Designing a nanobody against the sigma factor SigV

A tryptophan stands out in the helical site considered here on SigV, an RNA polymerase sigma factor from Bacteroidales. Phenylalanines, a methionine and arginines accompany it, and a run of aspartates makes another part of the site acidic. All structures and binding effects described here were computed, not measured.

Target sequence: MDINTKIFREHFLQYYRPLCLFALHYLKDIDDAEDTVQDCFMELWRRKNRGVDTSGLKSYLYAMVRNRCIDILKKDSLIDSNLQPSDLEEILSDEECEEWAYDEARIWTAIDSLPEKCREVFLLAKKEGLKYEEIAVRMGISVHTVKNQMSKAIKTVKAGVKKVYLFFFG

Starting nanobody: EVQLVESGGGLVQPGGSLRLSCVGSGRSLSNYVTGWYRQAPGQEPEFLARIRRSGRLRYADSVKGRFTISRDLAKSTVYLQMDYLKPEDTAVYYCNAFNFDEIEEAWGQGTQVTVSS

In silico complex, binder last:
């Protein structure tokens, strides 16, 4: 890989914040997320002359951040998912794993970008398994409002990544 | 381009303290992420501590509670205060700075710290 300063700067400016949000989903600590992403960019810079293919550098960065986050979580035994990184590596090629990591980041970015009430409805339904009537009571809103918020959330989150959405939330 | 020079290493008894200094020249350190690493013979380099541009601090678990990173931007200096030193802390200690705006990384030459009776 022969990454010049211009290519590095462009990718840093474009992807630093999205990568931090992606890492934050795993690590649940903004300082840890920023530290991890900065480490990944510093490592990319240190490897600039080491023959890494510059095509798909976005996907490469997402895979690097994902792998570091998962290594941290394995050490701490904090992963609570039916899909583990090793399972993906058994099923997918290296390039497919990079695209999967990018699509996973898009889902979590979409969830984090939902309005607060909309996000709460989605997570109560999909992560905690509450029925719409239970959500309505807990949040002090009508069941009609729950349904509307849920429809909006699903539409937003599924946009462009339907296969990955169905795998995680399905 | 920033140049980094470490100082303050030396021989110290177990339980003792040392304060390492890293002086930057050529540019202000205000726009750099700065930190400390160490490397013992035959080992891979180990991250110890970092101070981000904002002043936010990060420590490796192996040194948390014993080492303190700080900086004095007016003096272009980054410090590593090392307390309760152990023989396992024996290594060459390196200062590092990275500027994400200029895409520049600098390393100091290293300073030897030896913890022994």
């Amino acid at each position: 890989m022969d990454i010049n300063t211009k290519i590095f700067r462009e990718h840093f400016l474009q992807y630093y914040r999205p990568l931090c949000l992606f890492a934050l989903h795993y690590l649940k600590d903004i300082d840890d997320a920023e530290d991890t992403v900065q480490d990944c960019f510093m490592e990319l810079w240190r490897r600039k002359n080491r023959g890494v293919d510059t095509s798909g550098l976005k996907s490469y960065l997402y895979a690097m951040v994902r792998n570091r986050c998962i290594d941290i979580l394995k050490k701490d035994s904090l992963i609570d998912s039916n899909l583990q990184p090793s399972d993906l590596e058994e099923i997918l090629s290296d390039e497919e794993c990079e695209e999967w990591a990018y699509d996973e980041a898009r889902i979590w970015t979409a969830i984090d970008s939902l309005p607060e009430k909309c996000r709460e409805v989605f997570l109560l339904a999909k992560k905690e398994g509450l029925k719409y009537e239970e959500i309505a009571v807990r949040m002090g809103i009508s069941v009609h409002t729950v349904k509307n918020q849920m429809s909006k959330a699903i539409k937003t989150v599924k946009a462009g990544v339907k296969k990955v959405y169905l795998f995680f939330f399905g | 381009e920033v140049q980094l020079v470490e100082s303050g290493g030396g021989l110290v008894q177990p339980g003792g303290s040392l304060r390492l200094s890293c002086v930057g020249s050529g540019r202000s350190l205000s726009n750099y992420v700065t930190g400390w690493y160490r490397q013992a013979p035959g080992q891979e380099p180990e991250f110890l501590a970092r101070i981000r541009r904002s002043g936010r601090l990060r420590y490796a678990d192996s040194v948390k509670g014993r080492f303190t990173i700080s900086r004095d931007l007016a003096k272009s200096t980054v410090y590593l205060q090392m307390d309760y030193l152990k023989p396992e802390d024996t290594a060459v200690y390196y200062c590092n700075a990275f500027n994400f705006d200029e895409i520049e990384e600098a390393w100091g030459q290293g300073t030897q710290v030896t913890v022994s009776s």

Numbering runs sequentially along each chain, without an antibody numbering scheme. Initially, the binder's CDR2 arginines R50, R52, R56 and R58 formed salt bridges with the target's D31, D32, D35 and D39. In CDR3, F98, F100 and I103 lay against the hydrophobic face around the target's F8, F12, M42 and W45, while E105 paired with the target's R46. Each design changed the best binder so far, called the incumbent, and was compared with it.

Following N96→D/F98→T/F100→S, the complex showed severely impaired predicted binding. In CDR3, N96 had only grazed the target's M42 and R46, but the phenylalanines had covered its F8, F12, Q38, M42 and W45. No reliable arrangement emerged, plausibly because small polar side chains could not replace that cover.

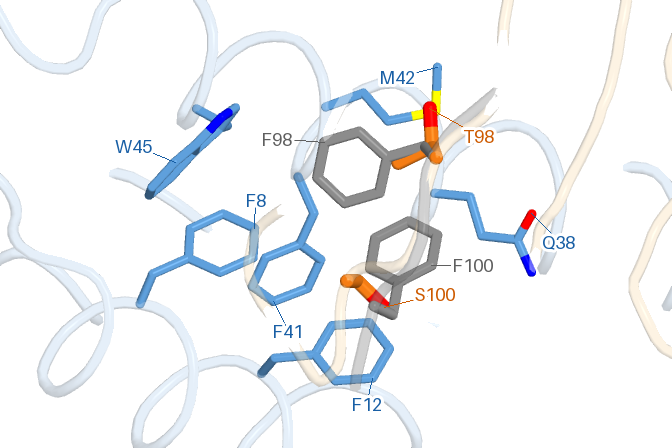
F98→T/F100→S laid onto the earlier pose near the target's F8, F12, M42 and W45, with old side chains gray, new ones orange and target residues blue. In every panel, a dashed line is a polar contact in that particular model; the description keeps to bonds found in a majority of the models.

The R56→F/I103→M variant, modelled with the target, was seemingly a stronger binder. F56 gave up the salt bridge to the target's D31 but lay against D31 and D35. The flexible M103 reached the target's F12 and left T5, keeping F8, R9 and W45, while the binder's F98 lost touch with F8. Neither change could be credited alone, and both entered the new incumbent.

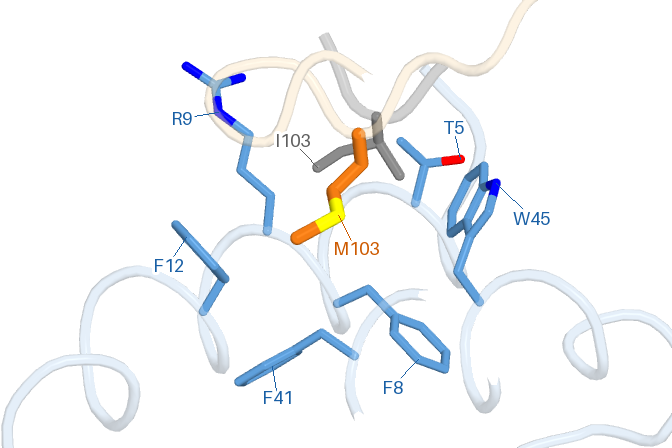
I103→M beside the target's F8, R9, F12 and W45.

Where R58→Y/F98→H/F100→M was made, predicted affinity fell steeply. R58 had bridged to the target's D32 and D35, and the phenylalanines had rested on the face around M42. The variant could not be placed with confidence, so lost charge and altered rings were both possible causes.

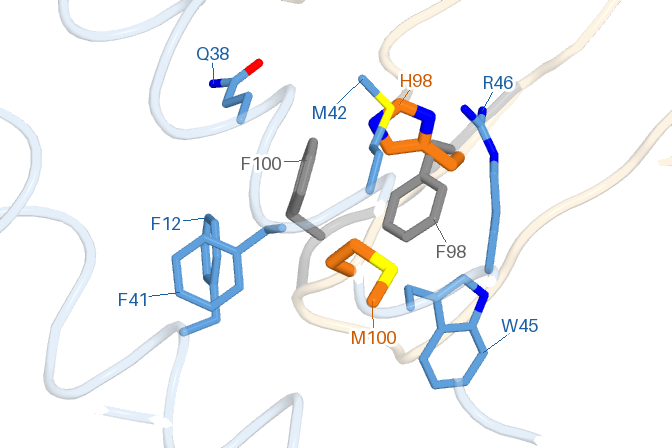
F98→H/F100→M laid onto the earlier pose near the target's F12, M42 and W45.

After R52→H/F100→Y/D101→Y, computed binding was much poorer. H52 exchanged salt bridges with the target's D31 and E34 for hydrogen bonds to D35 and Q38. Y100 kept the phenylalanine's partners, while Y101 touched the target's F12 but lacked the former backbone hydrogen bond to R9. Histidine, usually uncharged, may have suited the acidic patch less well than arginine.

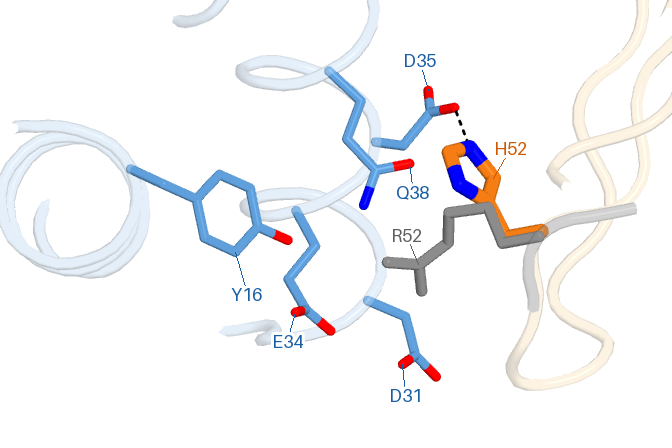
R52→H among the target's D31, E34, D35 and Q38.

The R52→S/F56→R variant appeared a far weaker binder in the model. S52 hydrogen-bonded to the target's D35 but lacked the arginine's salt bridges, and R56 gained one to D32. The binder's R50 and R58 both lost their pairing with D35. An arginine at 56 seemingly could not stand in for the one at 52.

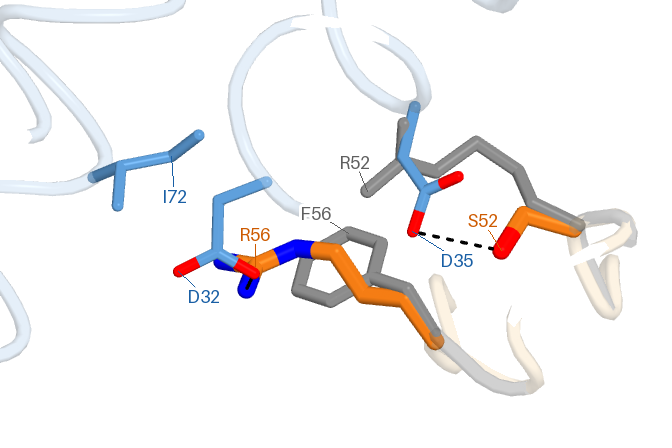
R52→S/F56→R near the target's D32 and D35, with the old binder laid onto the new pose.

With R58→N/F100→I/D101→R, expected affinity dropped sharply. The changes removed the charge paired with the target's D32 and D35, replaced the ring against F12, Q38 and M42, and put a positive residue where the backbone had bonded to the target's R9. Repulsion there was conceivable, but the modelled complex was too uncertain to tell.

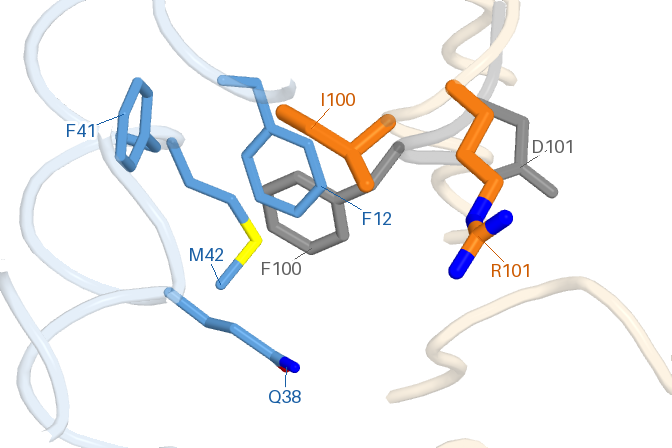
F100→I/D101→R laid onto the earlier pose near the target's F12, Q38 and M42.

Following R58→G/F98→V/E102→D, predicted binding was greatly impaired, and no dependable pose was found. E102, in CDR3, had merely brushed the target's T5 and R9. The likelier costs were the salt bridges from R58 and the ring against the target's M42 and W45, a surface valine may be too short to cover.

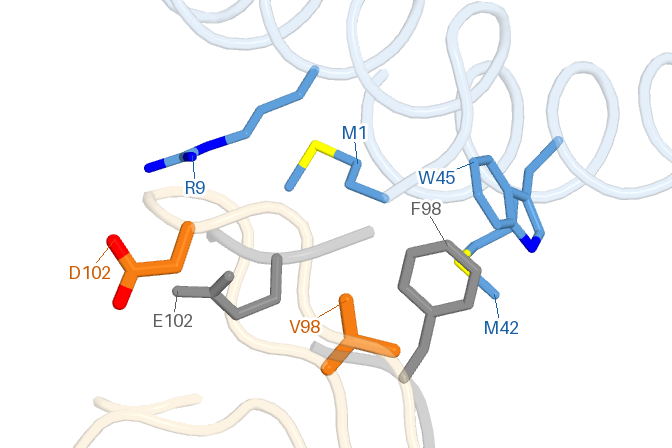
F98→V/E102→D with the target's R9, M42 and W45.

The R58→N/E105→W variant was predicted to bind much more weakly. It removed charges at both ends of the interface, the arginine paired with the target's D32 and D35 and the glutamate paired with R46. Without a trustworthy structure, there was no telling whether tryptophan's bulk added to the cost.

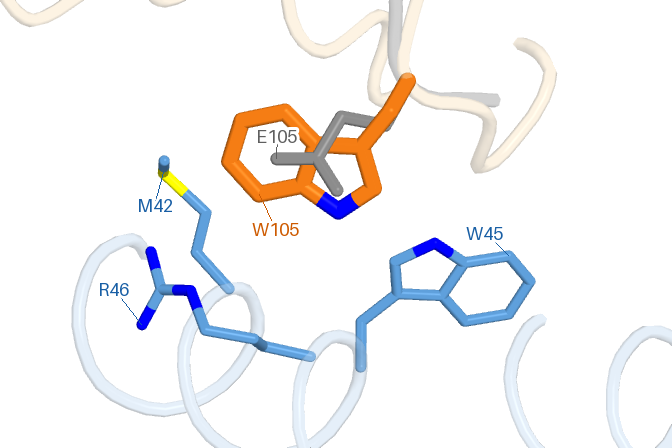
E105→W beside the target's M42, W45 and R46.

Where F56→R/R58→N/M103→V was made, predicted affinity climbed. R56 now formed salt bridges with the target's D31, D32 and D35, and N58 held D35 through a hydrogen bond. The binder's R52 shifted from the target's D31 toward Q38 and D39, while its R50 lost D35 and came close to the like-charged R46. V103 regained the target's T5 and left F12.

This design became the incumbent. Asparagine at 58 had earlier appeared beside F56 in designs that fared badly, and here it may have worked because R56 took over the aspartates.

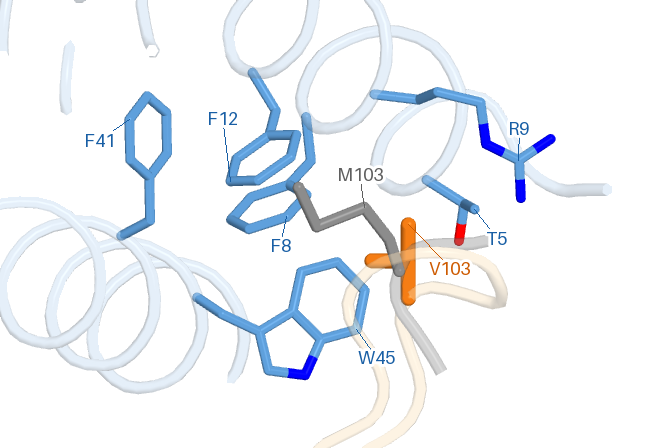
M103→V beside the target's T5, F8, R9 and W45.

After N31→G/V103→I, computed binding was essentially unchanged. The binder's position 31, in CDR1, made no lasting contact with either residue. I103 met the same target residues as valine, T5, F8, R9 and W45, although the binder's F100 lost F8. Either branched side chain seemed to fit, and the incumbent stayed.

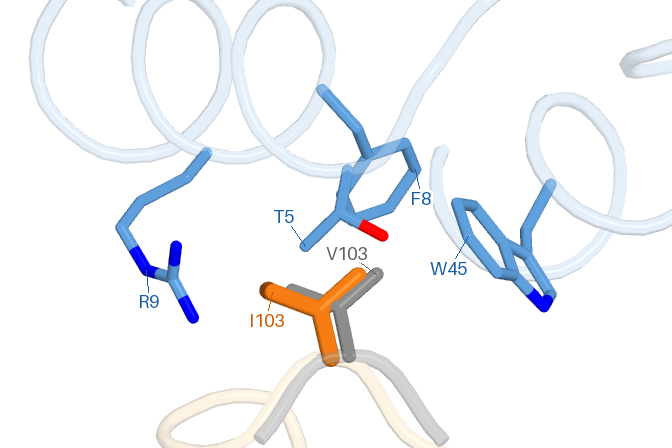
V103→I among the target's T5, F8, R9 and W45.

The R56→F/V103→I variant was seemingly a weaker binder when modelled. F56 still touched the target's D31 but could form no salt bridges. The binder's R52 lost its hydrogen bond to Q38, and F100 gained the target's F41. Since I103 kept its partners and had just appeared harmless, the lost charge at 56 was the likelier cause.

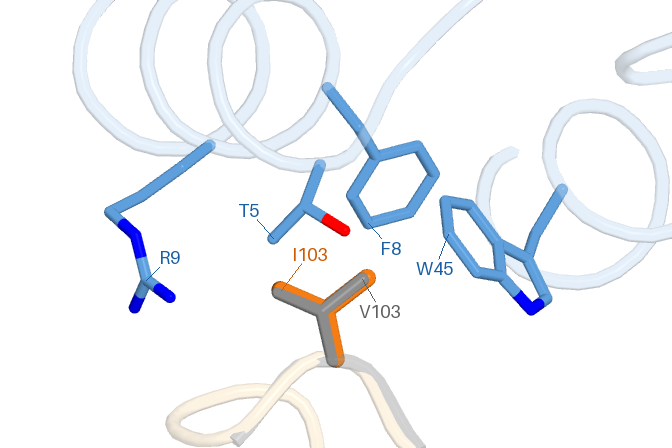
V103→I near the target's T5, F8, R9 and W45, with the old binder laid onto the new pose.

With R53→V/R56→F/N58→R, predicted affinity was roughly preserved, and the incumbent remained. Position 53 in CDR2 had no stable target contact before or after. F56 again lacked the salt bridges, but R58 now paired with the target's D32 and D35. The binder's R50 regained D35 and moved off R46, while R52 lost D39. This suggested that an arginine at either 56 or 58 could serve the aspartates.

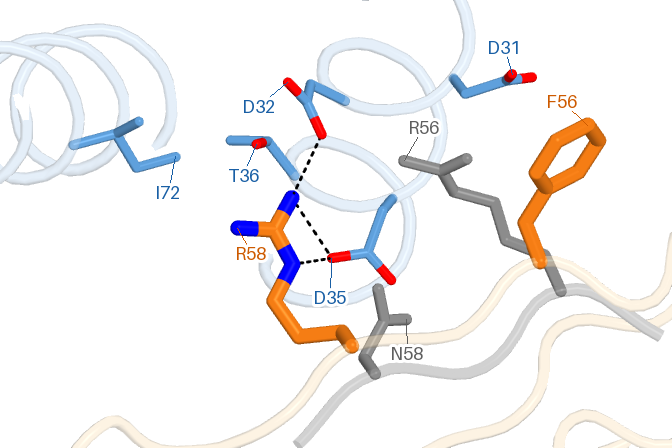
R56→F/N58→R facing the target's D31, D32 and D35.

Following V33→I/F100→H, the complex showed far poorer predicted binding. In CDR1, I33 touched the target's Q38 instead of M42. H100 kept F12 and Q38 and bonded to the Q38 backbone, but lost F8 and M42. The binder's R50 also left M42, and F98 left F8. A new hydrogen bond apparently did not repay the lost hydrophobic contact.

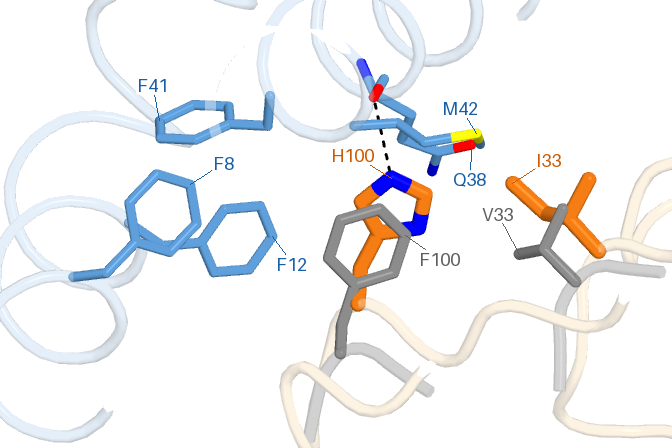
V33→I/F100→H near the target's F8, F12, Q38 and M42.

The R56→L/N58→D variant emerged from modelling as a much weaker binder. L56 only skimmed the target's D35, and D58 traded a hydrogen bond to D35 for a position near the negative D39. Contacts elsewhere shifted, with gains and losses. Removing a positive charge and adding a negative one probably mismatched this acidic surface.

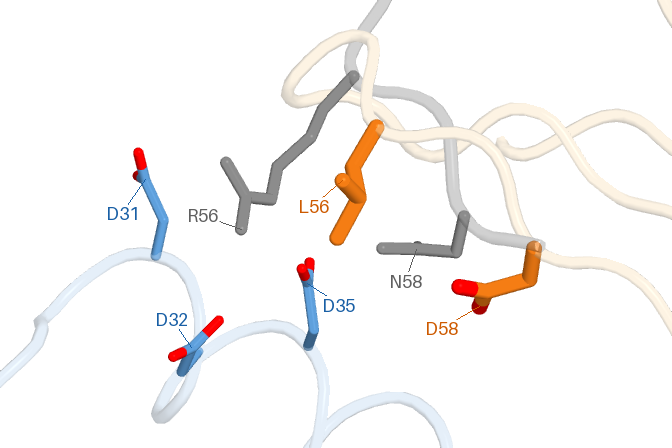
R56→L/N58→D with the target's D31, D32 and D35.

Where N96→Y/E105→T was made, expected affinity plunged. Both original residues had held the target's R46, N96 by a hydrogen bond and E105 by a salt bridge, and E105 had also leaned on W45. The variant found no convincing placement, consistent with R46 needing these polar partners.

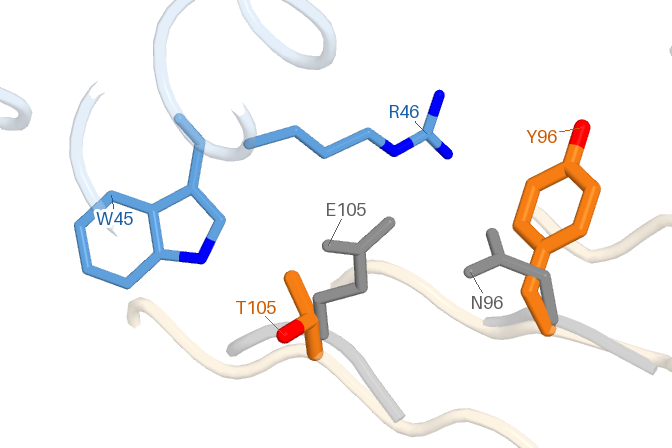
N96→Y/E105→T laid onto the earlier pose near the target's W45 and R46.

After R50→N/N96→Q/F98→L, predicted binding deteriorated greatly. R50 had paired with the target's D39 and touched M42, N96 had bonded to R46, and F98 had covered F8, M42 and W45. Any relief of repulsion between R50 and the target's R46 seemed outweighed, but the uncertain pose prevented apportioning the loss.

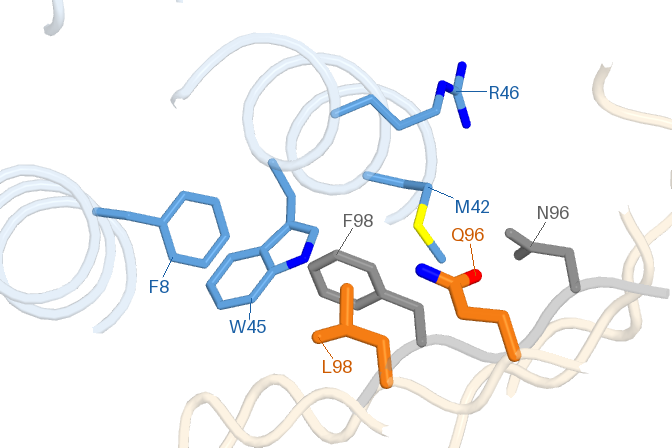
N96→Q/F98→L near the target's F8, M42, W45 and R46.

The F98→L/F100→L variant was computed to be a far weaker binder, with no well-defined complex. Only the rings against the target's F8, F12, Q38, M42 and W45 had changed. Leucine is also hydrophobic, so the size or flat shape of at least one phenylalanine probably mattered.

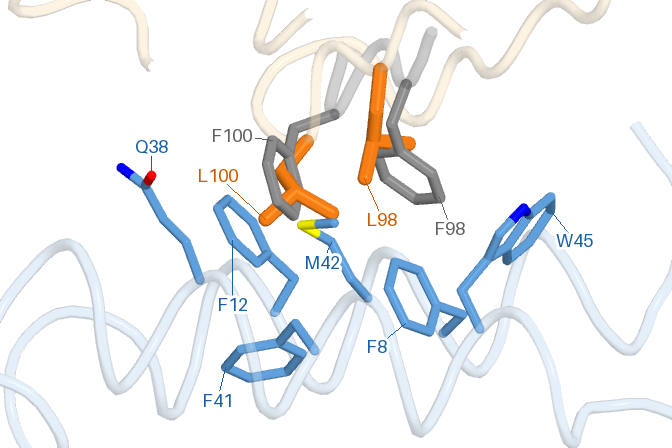
F98→L/F100→L with the target's F8, F12, M42 and W45.

With R52→G/R56→M/F100→W, predicted affinity fell a long way. The arginines had together engaged the target's D31, D32, D35, Q38 and D39, and F100 had sat against F8, F12, Q38 and M42. No credible structure resulted. The lost charges could have sufficed, leaving tryptophan's own effect unknown.

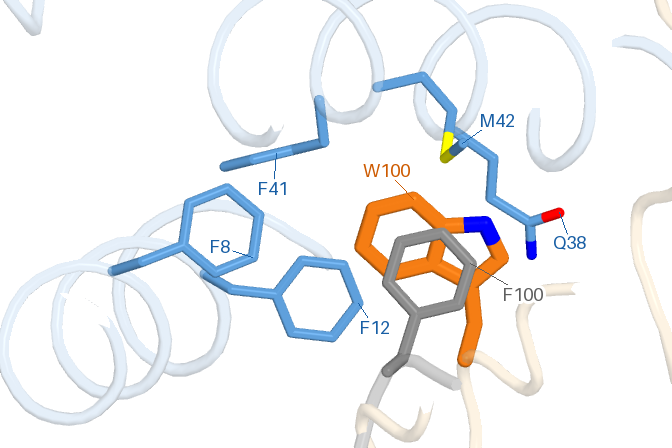
F100→W beside the target's F8, F12, Q38 and M42.

The best design overall was the incumbent produced by F56→R/R58→N/M103→V. With position 56 restored, it differed from the start only by R58→N/I103→V. It was predicted to bind far better than the start, with moderate confidence in the interface.

Final nanobody: EVQLVESGGGLVQPGGSLRLSCVGSGRSLSNYVTGWYRQAPGQEPEFLARIRRSGRLNYADSVKGRFTISRDLAKSTVYLQMDYLKPEDTAVYYCNAFNFDEVEEAWGQGTQVTVSS

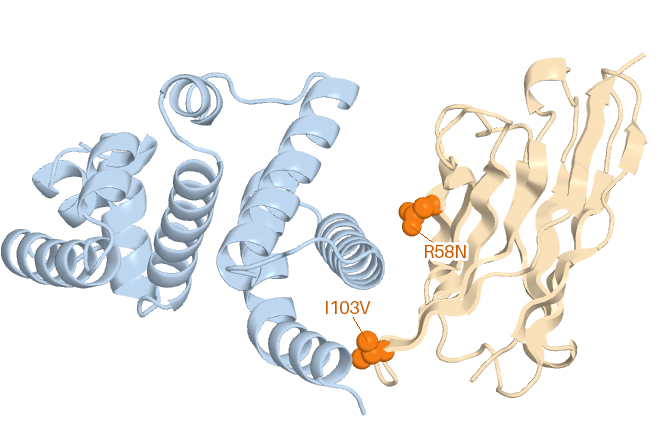
The whole final complex, target pale blue and binder pale orange, with R58→N/I103→V shown as orange spheres.

The predictions favored positive charge toward the target's D31, D32, D35 and D39, supplied by the binder's R50, R52 and an arginine at 56 or 58. The best designs had an arginine at just one of these last two positions, with asparagine serving at 58 beside R56. On the hydrophobic face around the target's F8, F12, M42 and W45, they favored phenylalanines at 98 and 100, with valine or isoleucine at 103 and methionine also tolerated. The target's R46 appeared to want polar partners, supplied by E105, N96 and the framework residue Y37.

Because changes always came in groups, these preferences remain inferences. The predictions argued against replacing the phenylalanines with smaller or more polar residues, removing the charge at 52 or 105, leaving both 56 and 58 without arginine, and placing an acidic side chain opposite the target's aspartates.